# Fitting a nanobody to 7,8-dihydroneopterin aldolase

The nanobody covers a mostly helical surface of 7,8-dihydroneopterin aldolase, where small nonpolar side chains lie among charged residues and neighboring loops. Every structure and binding outcome described here is computed rather than measured.

Target sequence: MEYRIVLSRMEFRALHGCYELERKVGNRFTVDLELTAELGDAAVQDDVRKTVNYLTVYEVVRMQMRITQHTIERVAMNIIEAIYAAFAQVRHVKCTVSKLAPPLGGKLEKVSVVLEK

Starting nanobody: QVQLQESGGGLVQAGGSLRLSCAASGGTRRIVIMGWFRQAPGKEREFVAASNWIVGRTYYADSVRGRFTISRDNAKNTVYLEMNSLKPEDTAVYYCAAQTNLPNLNLKEEDVDFWGQGTQVTVSS

Here is the predicted structure of the unmutated complex.
Amino acid sequence: MEYRIVLSRMEFRALHGCYELERKVGNRFTVDLELTAELGDAAVQDDVRKTVNYLTVYEVVRMQMRITQHTIERVAMNIIEAIYAAFAQVRHVKCTVSKLAPPLGGKLEKVSVVLEK
Amino acid sequence: QVQLQESGGGLVQAGGSLRLSCAASGGTRRIVIMGWFRQAPGKEREFVAASNWIVGRTYYADSVRGRFTISRDNAKNTVYLEMNSLKPEDTAVYYCAAQTNLPNLNLKEEDVDFWGQGTQVTVSS
Repeated sequence: MEYRIVLSRMEFRALHGCYELERKVGNRFTVDLELTAELGDAAVQDDVRKTVNYLTVYEVVRMQMRITQHTIERVAMNIIEAIYAAFAQVRHVKCTVSKLAPPLGGKLEKVSVVLEK
Repeated sequence: QVQLQESGGGLVQAGGSLRLSCAASGGTRRIVIMGWFRQAPGKEREFVAASNWIVGRTYYADSVRGRFTISRDNAKNTVYLEMNSLKPEDTAVYYCAAQTNLPNLNLKEEDVDFWGQGTQVTVSS
């Protein structure tokens, strides 16, 4: 049996981007994750060790957001790869990385990349 | 099946130093945290240090903080424990421990997937 874990709108300040000012001042980002994982005995035993620990998931995401990249596509891929490395019971990951108020010279609330694997 | 091989134990005078190594081989999943526990005669096994490579953190027991340093060579799948300012109370069998799943950020005894055979460290006065 499978279940989904959703972490919504995790907010970070980070330096991802190609422009020099972005890499010095930073931007605000959000990360949305949807994980599909194998349900073992976790629901029966109320045991954090037998579930995907969402506190651990958050810290994995936080670590990837601290590693500066040129593109948010790379950030999203790194998050997905780190999630699969950390949690053997994960079967599918949908990761959305959004840069808020991107420096495009136009009126845009955010730009988002969605990766699924 | 992951196998862990410790080396570097031995006899040393108080105040001295030793470097332990643990090399991992086999298995199909990536190791995500490696570390060390130790057990003195007549005592329970206790945590010493861990290196979490997914989140880039190291952890130390209070009794060794500032004296011991854990490091990892990712290319060799090897963890090291540099032990300085050794005391007689550091005398124990040191066990390498590893996990291929990350239920917690730190290495907990109940979460360890693989253990080494142990290496003796003896600190004389």

Numbering is sequential along each chain, with no antibody scheme. Residues belong to the nanobody, whose binding loops are CDR1 to CDR3, unless marked as the target's.

## 1. R29G/R30S/L102T

Problem: In CDR1, R29 hydrogen-bonds to the backbone of target Y84 and A85, and R30 rests on that alanine. CDR3's L102 lies against target T56 and A86. What do smaller residues do here?

Solution: The predicted effect is strongly negative, and no reliable pose emerges. Lost packing and hydrogen bonds may both contribute.

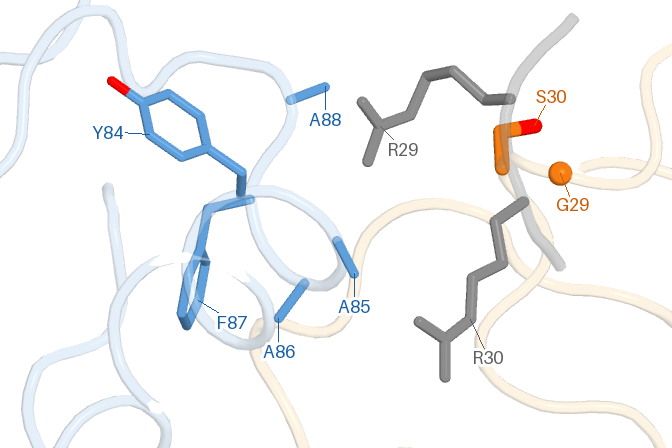
R29G/R30S overlaid on the earlier pose, with old side chains gray, new ones orange and target Y84 to A88 blue. The close-ups each come from a single predicted structure, whose polar contacts are dashed; the description keeps to bonds found in a majority of the models.

## 2. R30W/G56I

Problem: R30 contacts target A85, while CDR2's G56 has no stable partner. How does nonpolar bulk fare?

Solution: It is computed to be highly unfavorable. The nanobody cannot be placed with confidence, leaving the cause unclear.

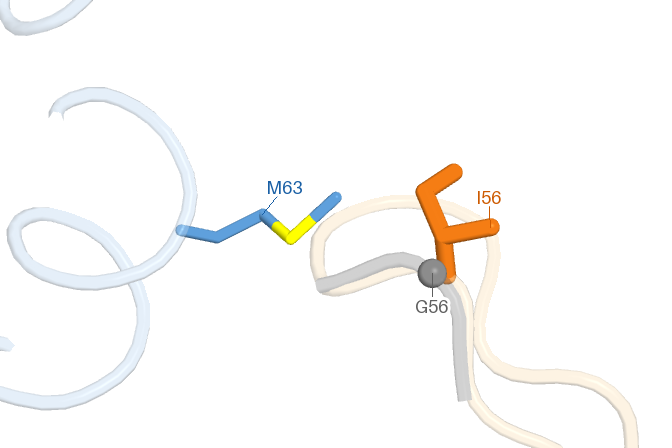
G56I beside target M63.

## 3. G56F/R57L/T100K

Problem: Next to G56, R57 forms a salt bridge with target E59 but also sits near the target's positive R62. CDR3's T100 grazes target A85. What happens when all three change?

Solution: This design is far inferior by the score and has no dependable pose. Removing the salt bridge is one possible cause.

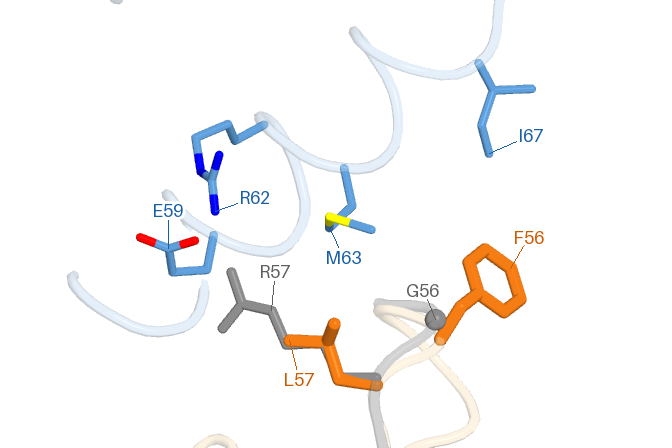
G56F/R57L with target E59, R62, M63 and I67.

## 4. N104L/K108Y

Problem: In CDR3, N104 brushes target N53 and T56, and K108 makes no lasting contact. What comes of leucine and tyrosine?

Solution: The pair is predicted to be beneficial and gives a new running best. P103 and L104 now pack against target R49, Y108 grazes it, and E110 forms a salt bridge with it. Removing lysine's positive charge may ease the approach to this arginine, though neither change is tested alone.

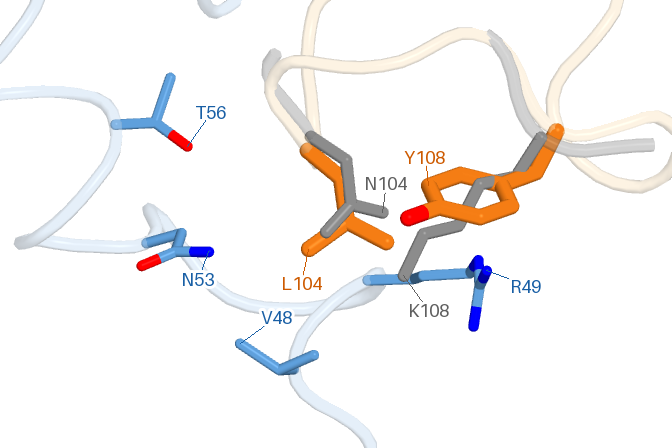
N104L/K108Y with target V48, R49, N53 and T56.

## 5. R29K/Y108K

Problem: R29 bonds to the target backbone and leans on target A88, while Y108 skims target R49. How do lysines compare?

Solution: They are expected to hurt badly, and the pose becomes uncertain. Lysine keeps the charge at position 29 but lacks arginine's broad hydrogen-bonding head, and at 108 it may repel target R49.

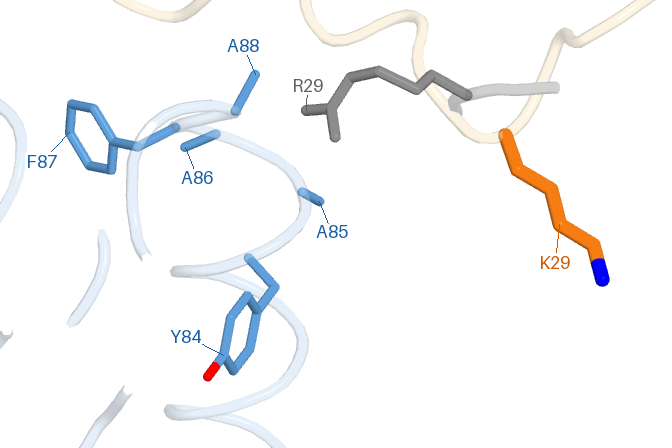
R29K overlaid on the earlier pose, near target Y84 to A88.

## 6. R29Y

Problem: What if only R29, with its bonds to target Y84 and A85, becomes tyrosine?

Solution: The change is computed to be unfavorable. Y29 finds no steady partner, and CDR1's V32 leaves target A85. Arginine's reach and hydrogen-bond donors probably suit the backbone carbonyls at this helix end.

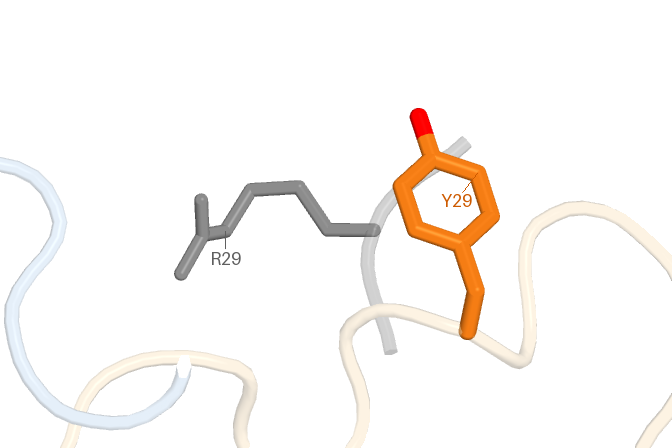
R29Y, with the earlier nanobody overlaid on the new pose.

## 7. P103I

Problem: CDR3's P103 rests against target R49, and its backbone bonds to target N53 and T56. What does isoleucine do?

Solution: It is expected to help and joins the running best. I103 keeps the target R49 and T56 contacts but loses the bond to target N53. CDR2's I54 gains packing against target A85 and A86, and V32 shifts onto the latter, while L104 and L105 lose some packing. Removing proline's rigid ring may let the loops settle differently.

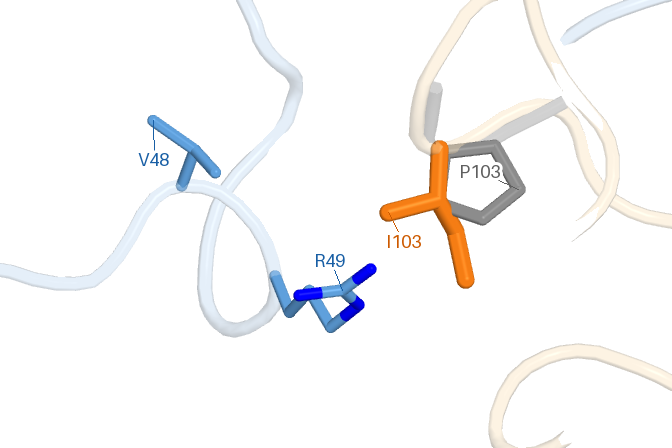
P103I beside target V48 and R49.

## 8. R29N/E110Y

Problem: R29 bonds to the target backbone, and E110 pairs with target R49. What follows when both become uncharged?

Solution: The changes are predicted to be severely deleterious, with no trustworthy pose. Asparagine may be too short, and tyrosine cannot form the salt bridge.

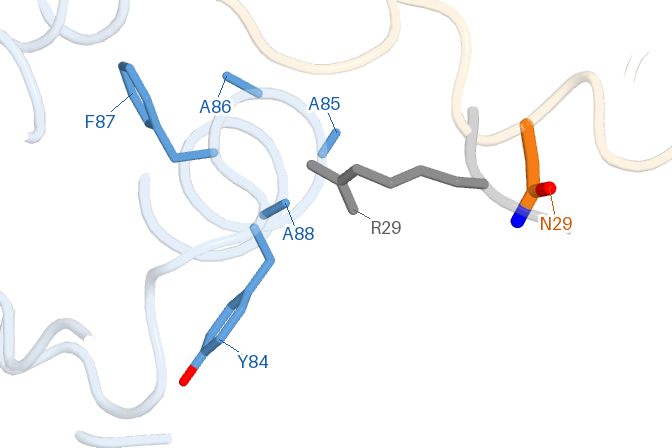
R29N overlaid on the earlier pose, near target Y84 to A88.

## 9. N101L

Problem: CDR3's N101 hydrogen-bonds to target Q89 and the backbone of target A88. How does similarly sized leucine compare?

Solution: By the score it is far inferior. L101 packs against target F87 and A88, but its side chain cannot hydrogen-bond, which suggests that polar bonding matters more here than nonpolar contact.

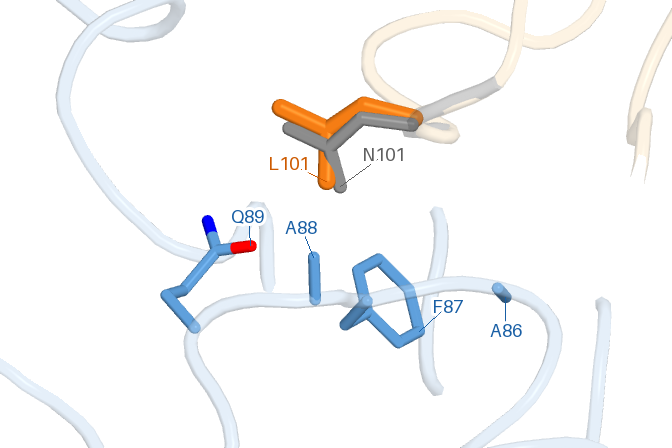
N101L with target A86 to Q89.

## 10. R57I/L104M/Y108T

Problem: R57 pairs with target E59, while L104 and Y108 lightly touch target R49. What is the effect of replacing all three?

Solution: The predicted effect is negative. M104 packs against target R49 and T108 hydrogen-bonds to it, but I57 has no stable contact. The lost salt bridge probably outweighs those gains.

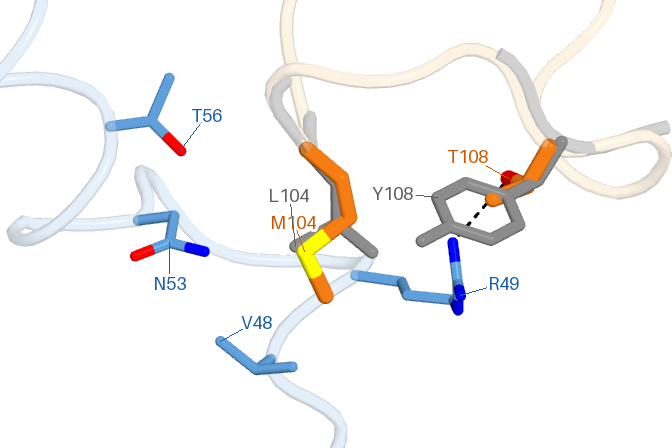
L104M/Y108T with target V48, R49, N53 and T56.

## 11. I54M/I103L

Problem: I54 sits against target V60, A85 and A86, and I103 against target R49. How do other nonpolar residues fare?

Solution: Together they are computed to be very unfavorable, and no convincing pose results. Both lack isoleucine's branch near the backbone, so shape may matter at either site.

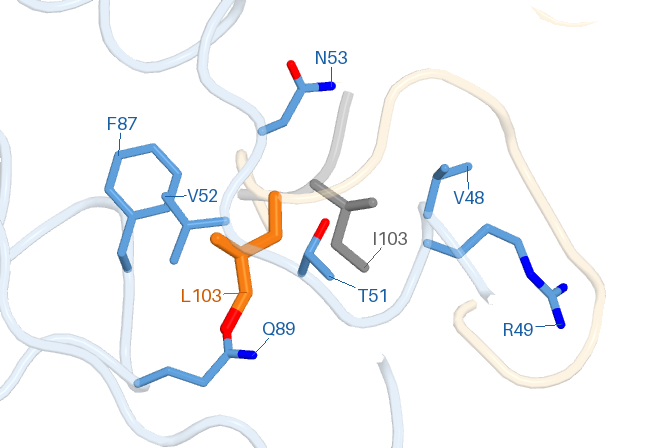
I103L among target residues including V48, R49, N53 and F87.

## 12. R30W

Problem: R30 now only grazes target A85. What does tryptophan do on its own?

Solution: It is predicted to be deleterious. W30 makes no lasting contact and R29 loses its packing against target A88, so the large ring may disturb its neighbor.

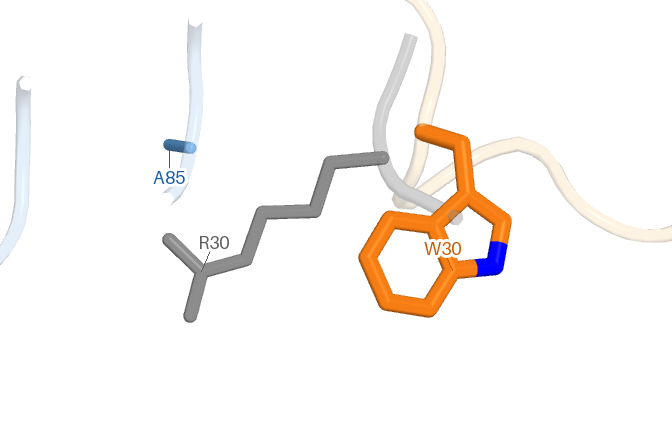
R30W beside target A85.

## 13. L104A/D111A

Problem: L104 brushes target R49, N53 and T56, while CDR3's D111 forms a salt bridge with that arginine. What happens with two alanines?

Solution: Expect them to hurt greatly. A104 only skims target T56, the D111 bridge disappears, and E110 stops packing against target R49. The missing negative charge is a likely cause, though it is not isolated.

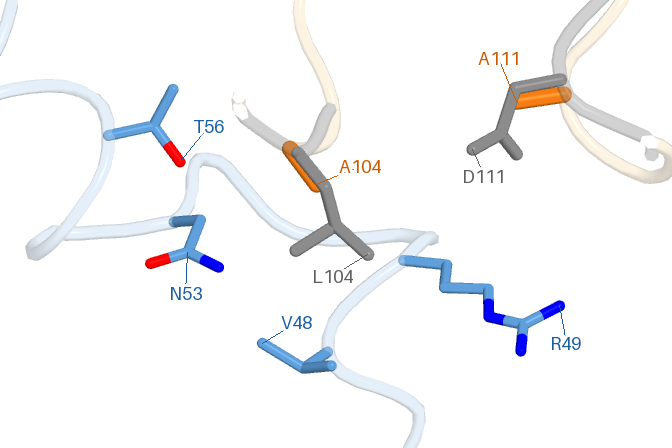
L104A/D111A with target V48, R49, N53 and T56.

## 14. R30Q/G56D/L104E

Problem: R30 grazes target A85, G56 has no steady partner, and L104 brushes target R49, N53 and T56. What does a shift toward negative charge do?

Solution: This design is superior by the score and becomes the running best. The new residues make only glancing contacts: Q30 with target A85, D56 with target M63, and E104 with target N53 and T56. I103 gains a backbone bond to target N53, while N101 loses its bond to target Q89. Negative charge may complement the target's arginines, but the contacts give no clear explanation.

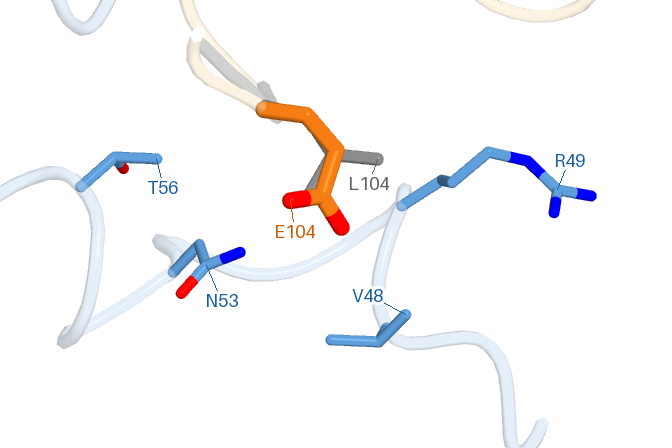
L104E with target V48, R49, N53 and T56.

## 15. I54L

Problem: I54 spans target V60, A85 and A86. How does its isomer leucine compare?

Solution: Leucine is computed to be unfavorable. It keeps both alanine contacts but loses target V60, and V32 leaves target A86. Isoleucine's branching seems to fit this patch better.

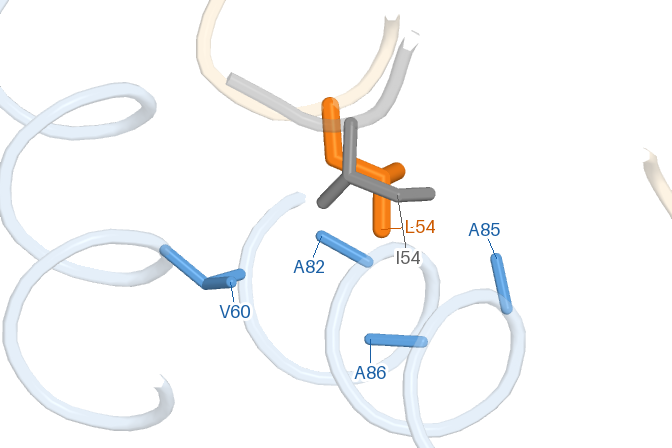
I54L with target V60, A82, A85 and A86.

## 16. V55N/E104H

Problem: CDR2's V55 rests on target V60, and E104 skims target N53 and T56. What comes of asparagine and histidine?

Solution: The predicted effect is sharply negative. N55 lies against target E59 and M63 instead, I54 loses target A85, and the R57 salt bridge breaks. A polar residue may unsettle CDR2, although E104H could also contribute.

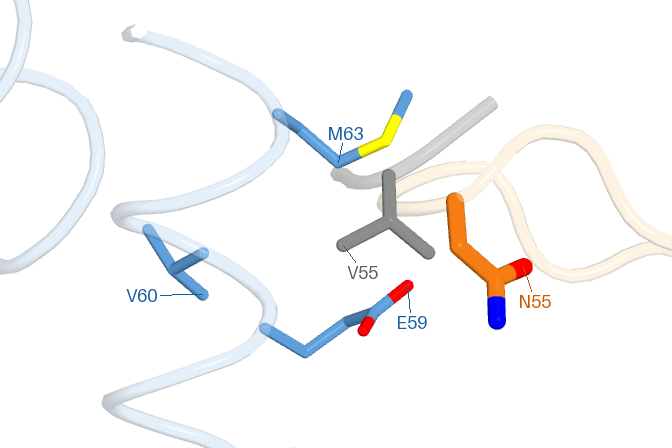
V55N with target E59, V60 and M63.

## What the predictions favor

The best overall is design 14, which carries R30Q/G56D/P103I/N104E/K108Y and is far superior to the start by the score.

Final nanobody: QVQLQESGGGLVQAGGSLRLSCAASGGTRQIVIMGWFRQAPGKEREFVAASNWIVDRTYYADSVRGRFTISRDNAKNTVYLEMNSLKPEDTAVYYCAAQTNLIELNLYEEDVDFWGQGTQVTVSS

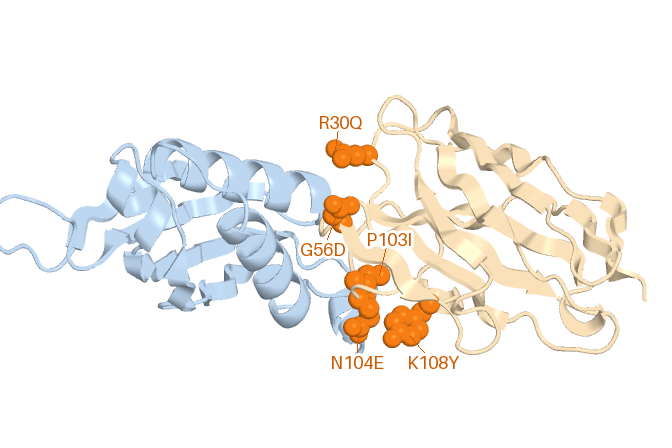
The final complex, with the target pale blue, the nanobody pale orange and side chains that differ from the start as orange spheres.

The predictions favor a closely fitted nonpolar center: I54, V55, V32 and L102 together cover target T56, V60 and A85 to F87, with isoleucine at 103 against target R49. Beside it, they favor arginine at 29 and asparagine at 101 for hydrogen bonds to the backbone of target A85 and A88. They also appear to favor salt bridges from R57 to target E59 and from D111 to target R49, though that evidence comes from combined changes.

At the lightly touching positions 30, 56 and 104, polar or acidic residues are favored as a set. The predictions argue against tryptophan at 30, against even a leucine at 54, and against trading hydrogen bonds or salt bridges from side chains for nonpolar bulk.